The target is bacterial ribonuclease HII.

Target sequence: MEINISKKSVMAVKNQLSDLSLAEQKAWIPILRADERKGIQALAEQIERRLQKVAMEEERLAHMWQIERALQADGYCRIAGTDEAGRGPLAGPVVAAAVILPDNLFLPGLNDSKKINASKREALAARIRAAALSYAIGEVSEAEIDRLNILHAAELAMNRALAALGDFSIVLVDGTNRVDGKYRQKNVIGGDAKSASIAAASILAKVHRDALMLKLDQSYPQYGFAQHKGYGTADHYAAIRRYGPSPCHRKSFKLFQ

Starting nanobody, numbered sequentially along the chain: QVQLVESGGGSVQAGGSLRLSCAASGNDLVLAAKGWFRQGPGKEREGVASIRTFLEEAYYTDSVKGRFTISQDNAKNTIYLQMNSLKPEDTAMYFCAGSVRLISGGLKVDQYDYWGRGTQVTVSS

Predicted structure:
Amino acid sequence: MEINISKKSVMAVKNQLSDLSLAEQKAWIPILRADERKGIQALAEQIERRLQKVAMEEERLAHMWQIERALQADGYCRIAGTDEAGRGPLAGPVVAAAVILPDNLFLPGLNDSKKINASKREALAARIRAAALSYAIGEVSEAEIDRLNILHAAELAMNRALAALGDFSIVLVDGTNRVDGKYRQKNVIGGDAKSASIAAASILAKVHRDALMLKLDQSYPQYGFAQHKGYGTADHYAAIRRYGPSPCHRKSFKLFQ
Amino acid sequence: QVQLVESGGGSVQAGGSLRLSCAASGNDLVLAAKGWFRQGPGKEREGVASIRTFLEEAYYTDSVKGRFTISQDNAKNTIYLQMNSLKPEDTAMYFCAGSVRLISGGLKVDQYDYWGRGTQVTVSS
């Protein structure tokens, strides 16, 4: 990019900046601010906002390790996280995941699974599986949900995941769920936004359950499971009225509206 | 896992320049920080330069400041070390390193999780 930009239009300068890394763009801020044109000065402000956004994201990711770091300071060395997916749907299993991550693992974009689009969620899940020291899935079927209730079914799913996880010293649990008393647990309200371990488990559970619902859509295409994942949408209730419940519907739930 | 492969080493006269490259490959891991280290004959491995992937903040050991520049191309999963004004004291095996840990990004060996095999740089007087 030419040092003297006074001969270039605002759009030409913007296009040349877009070819540079963020660090290179940062170096241009004093030159852009010194230009008399307000359009060029606005480019400097745009770069500063992007720099602030990047810094805020890195700080947010660092804050998601605070609970784990505090536990490490208290002597816990293998910290698990667990979370479930699929408590609300009218059909399909409830799924939990359990995970042990390397300390302070860098997972850009990590957040509550519901705040992340499906493509990014799948990419994060792949990164978590590749990086995790251990991970496991627990599933609880529709029939088991009907026999137990959704609260105990979610807890059973977590216990199944934890049983398959291998050794850990403490598990971080989203919300108020209780796992088997043989495990030492710490509950974190809103844990999928506050704990990297819980957020990772939330991603794995959601991705796994969504894949199961896509398979159920192939078996029962009339209900729209590929779109609503079993949740009680208007289209889902209409399909239940038209075709009746399928074998994968949770008979203990209120299926008719 | 991550694999790191260095290239660009070789022999050069004092005052010359070399550019090292390190290509990162491997499954789905993202490196939080990347760095160059060196080990001279009979010496311990020491940090030369590092860069934080997200903020692109660079760090340099004092003996190379102003002469060496670390950079990255995240689209190609590659880092570079531009070495100018080379001195015989810069002669060493140069290693690429990567960290998957968020708080790593300094010049200490124990901050890095993955290492390349190294590329030799020889600076003759």

All structures and binding outcomes described here are computer predictions rather than measurements.

The first trial changes the binder's Leu29 to Tyr in CDR1, where the leucine rests against Ala131 on a target helix. Predicted binding is weaker, and the starting design remains the current lead. The variant has no reliable pose from which to read contacts, but a large ring ending in a hydroxyl may suit this small nonpolar spot less well than leucine does.

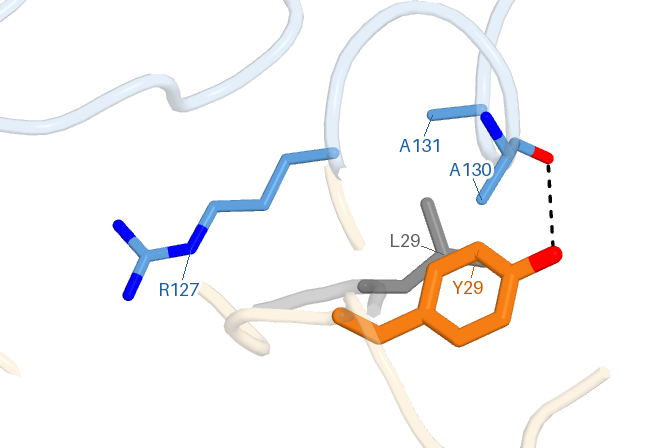
Leu29 to Tyr near target Arg127, Ala130 and Ala131, with the old side chain in gray, the new one in orange and target residues in blue. Each close-up shows one of several predicted models, with close polar atoms joined by dashes; the description keeps to bonds found in a majority of the models.

The second trial makes two CDR2 edits, Arg52 to His and Glu56 to Tyr. The arginine forms a salt bridge with target Glu58, and the glutamate hydrogen-bonds to the backbone of target Ala23. The pair gives far weaker predicted binding and is discarded. The model cannot place this variant with confidence. Both edits put a rigid ring in place of a flexible, charged side chain, which could disturb the fit, although their effects cannot be separated.

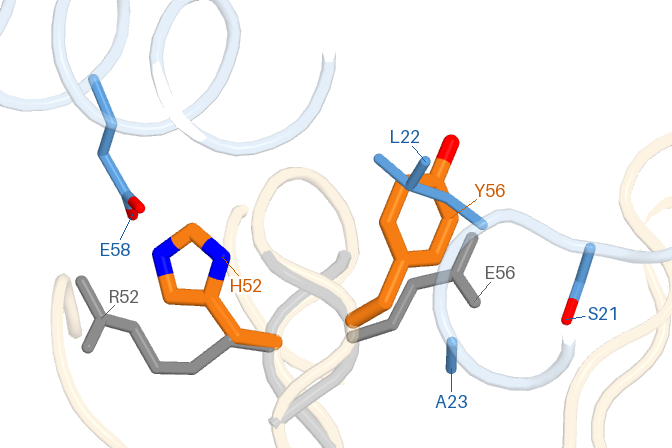
Arg52 to His and Glu56 to Tyr, overlaid on the earlier pose, with target Ser21, Leu22, Ala23 and Glu58.

The third trial changes Leu55 to Ile, at a CDR2 position that lies against Val54, Ala55 and Glu58 of a target helix. Predicted binding becomes stronger, making this variant the current lead. Isoleucine keeps the contacts with Val54 and Glu58 and gives up Ala55. The gain therefore involves no new partner, and may instead reflect how a side chain that branches closer to the backbone sits on the helix.

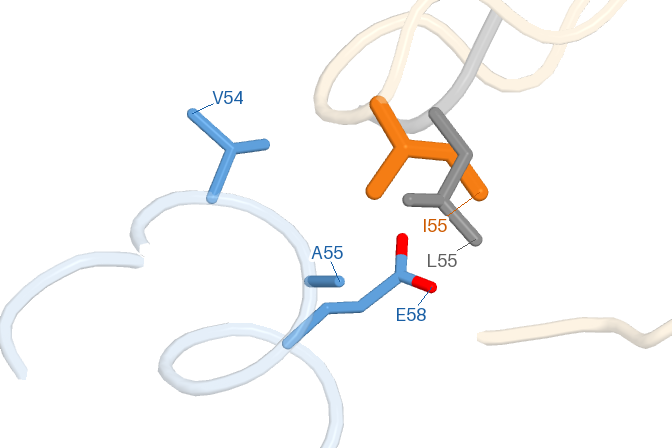
Leu55 to Ile beside target Val54, Ala55 and Glu58.

In the fourth trial the only edit is Arg52 to Tyr, replacing the binder's salt-bridge partner for target Glu58. Predicted binding is much weaker, so the arginine stays. No dependable pose emerges. Tyrosine cannot form a salt bridge, but charge need not be the explanation, since its broad ring may be hard to accommodate where a slender chain fits.

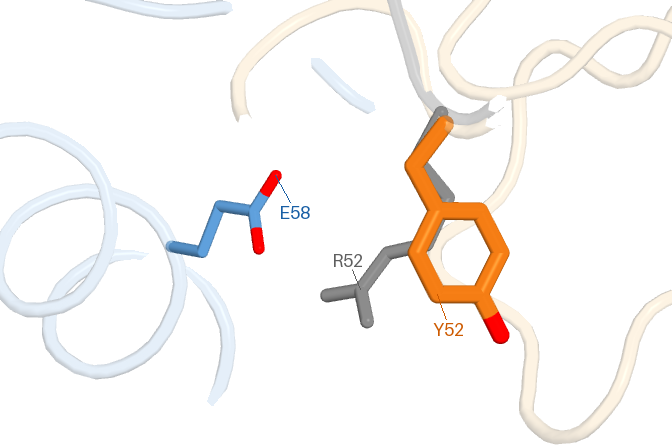
Arg52 to Tyr with target Glu58.

The fifth trial combines Phe54 to Lys in CDR2 with Arg101 to Thr in CDR3. The phenylalanine touches target Val54, Glu57, Glu58 and Phe106, while the arginine leans on target Asn104. A large weakening of predicted binding follows, and neither edit is kept. The pose is too uncertain to interpret. Lysine might seem a match for the two glutamates, but it also brings a charge up against valine and phenylalanine, and threonine has much less reach than arginine. Either edit could be responsible.

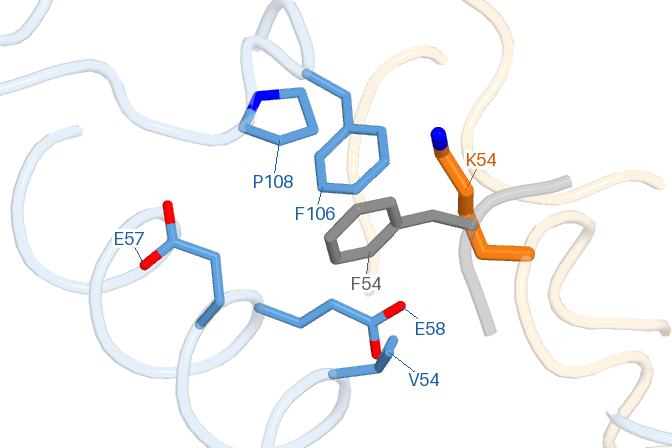
Phe54 to Lys among target Val54, Glu57, Glu58, Pro108 and Phe106.

The sixth trial takes the binder's Phe54 to Leu, at the same position between the target helix and target Phe106. This edit gives stronger predicted binding and joins the current lead. Leucine still meets target Glu57, Glu58 and Phe106, though the contact with Val54 drops out, as does one between binder Asp28 and target Arg127. The shorter contact list does not explain the gain. Plausibly, a smaller nonpolar side chain fits more easily, and the site has no need of an aromatic ring.

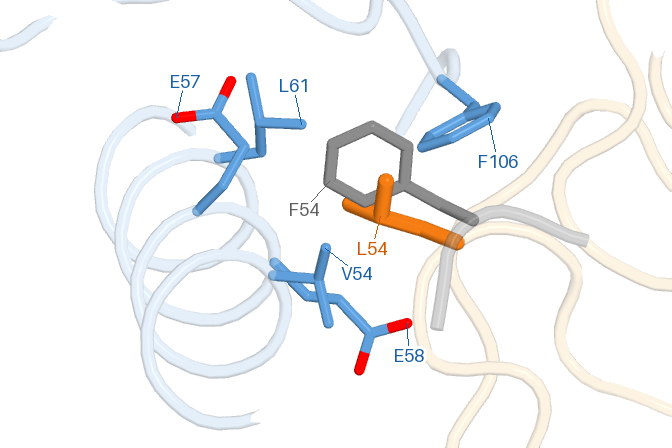
Phe54 to Leu among target Val54, Glu57, Glu58, Leu61 and Phe106.

The seventh trial brings together Leu31 to Phe in CDR1 with Val100 to Ile and Leu102 to Met in CDR3. Leu31 only grazes target Phe106. Val100 rests on target Leu105 and makes a backbone-to-backbone hydrogen bond with Phe106. Leu102 lies against target Leu61, Ala62 and Phe106, and its backbone bonds to that of Asn104. Predicted binding is stronger, and all three edits are carried forward. Phe31 remains marginal, Ile100 preserves the valine's contacts, and Met102 keeps the leucine's while also packing against Asn104. Binder Asp28 regains target Arg127. Slightly larger or longer nonpolar side chains may fill the space better while leaving the backbone pairing intact, but no single edit can be credited.

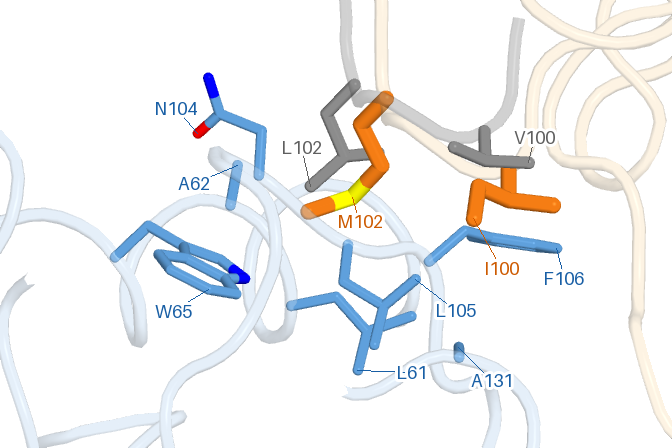
Val100 to Ile and Leu102 to Met with target Leu61, Ala62, Trp65, Asn104, Leu105, Phe106 and Ala131.

The eighth trial changes the binder's Gly105 to Asp, a CDR3 position with no lasting target contact. Predicted binding is essentially unchanged, and the current lead keeps its glycine. The aspartate finds no partner either, which probably explains why its charge is tolerated. Elsewhere, binder Glu56 gains packing against target Ala23 and binder Asp28 loses target Arg127.

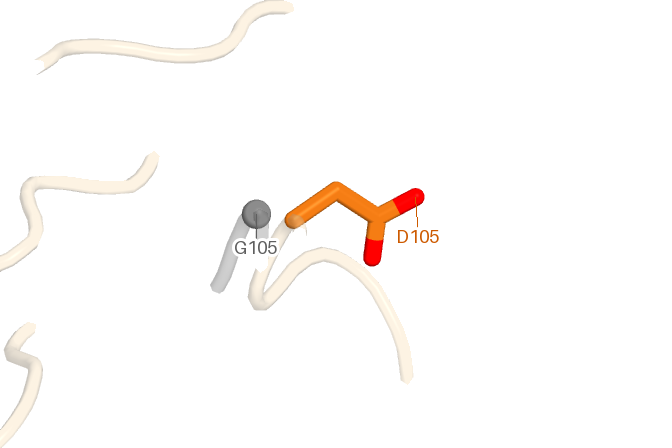
Gly105 to Asp, with no target residue near enough to be drawn.

The ninth trial pairs Glu56 to Arg with Arg101 to Lys. In the current lead, Glu56 lies against target Leu22 and hydrogen-bonds to its backbone, while Arg101 rests on target Asp103. The result is weaker predicted binding, and both edits are dropped. Arg56 merely brushes Leu22 and Ala23, and Lys101 only skims the target loop from Asp103 to Phe106. Arginine cannot accept a hydrogen bond as glutamate does, and lysine keeps a positive charge but lacks arginine's flat end for packing. Either difference could contribute.

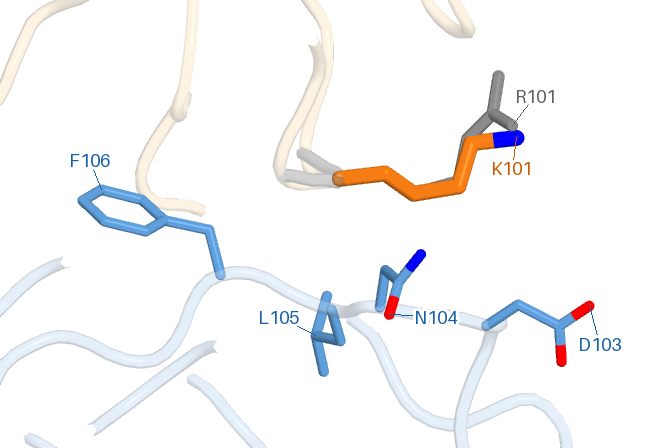
Arg101 to Lys beside target Asp103, Asn104, Leu105 and Phe106.

The tenth trial makes the edits Ile55 to Leu and Glu56 to Gly, replacing residues that touch target Val54 and Glu58, and target Leu22, respectively. Predicted binding stays about level, so the current lead stands. Gly56 makes only glancing contact with target Ser21 and Ala23, but Leu55 now meets Leu22 and Val54 and forms a backbone hydrogen bond with Ala23. Binder Arg52 loses its salt bridge, binder Leu54 loses target Glu57, and binder Arg101 gains target Asn104. CDR2 appears to settle differently, perhaps helped by glycine's flexibility, with new contacts offsetting those lost.

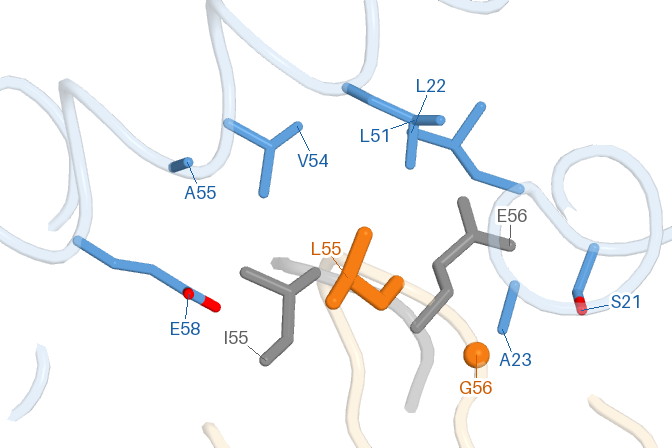
Ile55 to Leu and Glu56 to Gly with target Ser21, Leu22, Ala23, Leu51, Val54, Ala55 and Glu58.

The eleventh trial changes Arg52 to Gln, again at the position that pairs with target Glu58. There is little difference in predicted binding, and the edit is not adopted. Glutamine has no persistent target contact, while binder Arg101 picks up target Asn104. The salt bridge thus seems dispensable, which suggests that the earlier loss with tyrosine owes more to the ring's shape than to the missing charge.

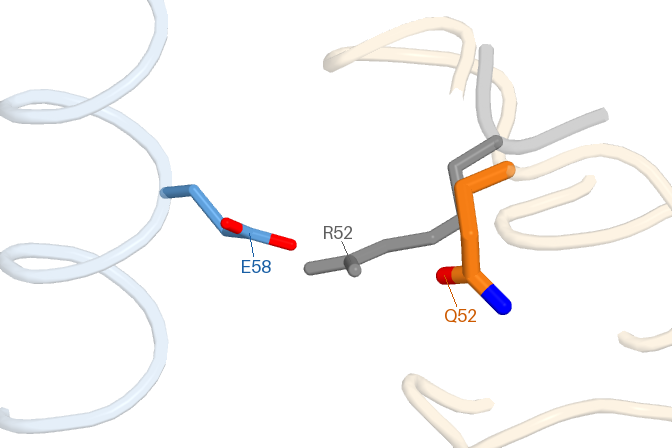
Arg52 to Gln with target Glu58.

The twelfth trial changes Val30 to Asp in CDR1, where the valine touches target Phe106, Pro108 and Arg127. Predicted binding holds roughly steady, and the valine is retained. Aspartate keeps those contacts and adds a salt bridge to Arg127. Elsewhere, binder Arg101 gains target Asn104 and binder Glu56 loses its hydrogen bond to target Leu22. The benefit of the charge pair may be canceled by the cost of stripping water from a carboxylate beside nonpolar residues.

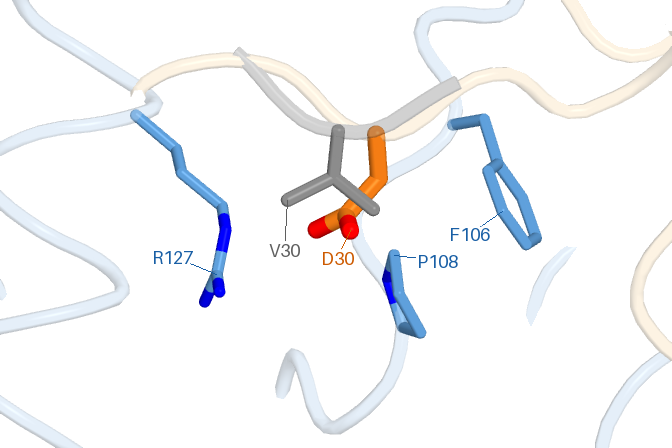
Val30 to Asp with target Phe106, Pro108 and Arg127.

The thirteenth trial combines Glu57 to Lys in the binder's CDR2 with Gly106 to Leu in its CDR3, neither of which starts with a stable target contact. Predicted binding comes out stronger, and both edits enter the current lead. The new side chains also lack stable contacts, and the only addition is binder Arg101 against target Pro102. An indirect effect on loop shape or overall charge is possible, but the contacts neither explain the gain nor assign it to one edit.

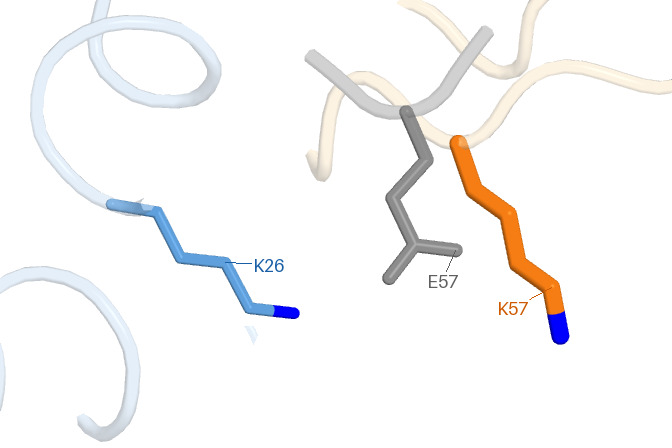
Glu57 to Lys with target Lys26.

The fourteenth trial makes the edits Thr53 to Met, Arg101 to Leu and Met102 to Ser. Thr53 sits at the fringe of target Phe106, and Arg101 lies along target Pro102, Asp103 and Asn104. Met102 contacts target Leu61, Ala62, Asn104 and Phe106, with a backbone hydrogen bond to Asn104. Predicted binding is far weaker, and the current lead is unchanged. No trustworthy pose is found. Serine is probably too small and polar for the methionine's site, leucine lacks arginine's reach, and a larger residue at 53 may crowd the interface, but the loss cannot be apportioned.

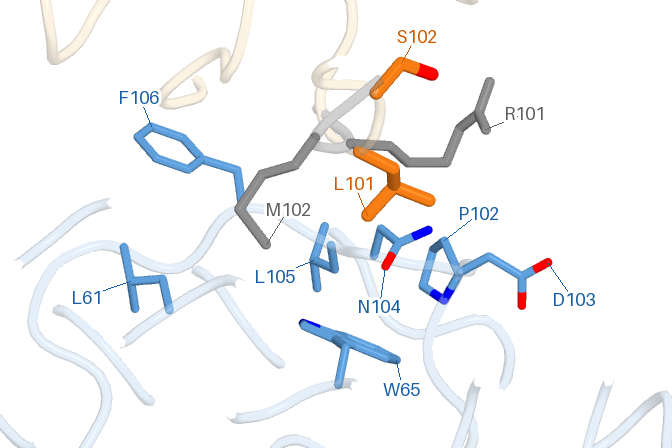
Arg101 to Leu and Met102 to Ser, overlaid on the earlier pose, with target Leu61, Trp65 and Pro102 through Phe106.

The best design overall comes from the thirteenth trial and carries Leu31 to Phe, Phe54 to Leu, Leu55 to Ile, Val100 to Ile, Leu102 to Met, Glu57 to Lys and Gly106 to Leu. Its interface is modeled with confidence, and its predicted binding is far stronger than that of the starting nanobody.

Final sequence: QVQLVESGGGSVQAGGSLRLSCAASGNDLVFAAKGWFRQGPGKEREGVASIRTLIEKAYYTDSVKGRFTISQDNAKNTIYLQMNSLKPEDTAMYFCAGSIRMISGLLKVDQYDYWGRGTQVTVSS

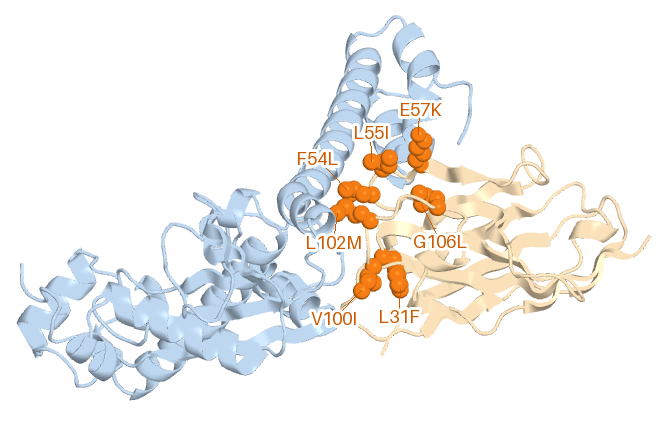
The whole final complex, with the target in pale blue, the binder in pale orange and side chains that differ from the start as orange spheres.

Against this target, the predictions favor nonpolar packing around Phe106 and the neighboring helix, together with backbone hydrogen bonds to Asn104 and Phe106. Binder positions 100 and 102 supply those bonds, and isoleucine and methionine suit them, at least in combination with Phe31. On the helix, binder position 54 favors leucine over phenylalanine, and position 55 favors isoleucine. In CDR1, leucine at 29 covers target Ala130 and Ala131, while position 30 accepts valine or aspartate. Arginine is the safest choice at binder position 101, since every variant replacing it has weaker predicted binding, though always alongside other edits.

Salt bridges appear to matter less than fit, as binder position 52 tolerates glutamine and a new charge pair at 30 brings no clear gain. The predictions argue against tyrosine at binder positions 29 and 52 and, more tentatively because the edits come in groups, against histidine at 52, lysine at 54, tyrosine or arginine at 56 and serine at 102.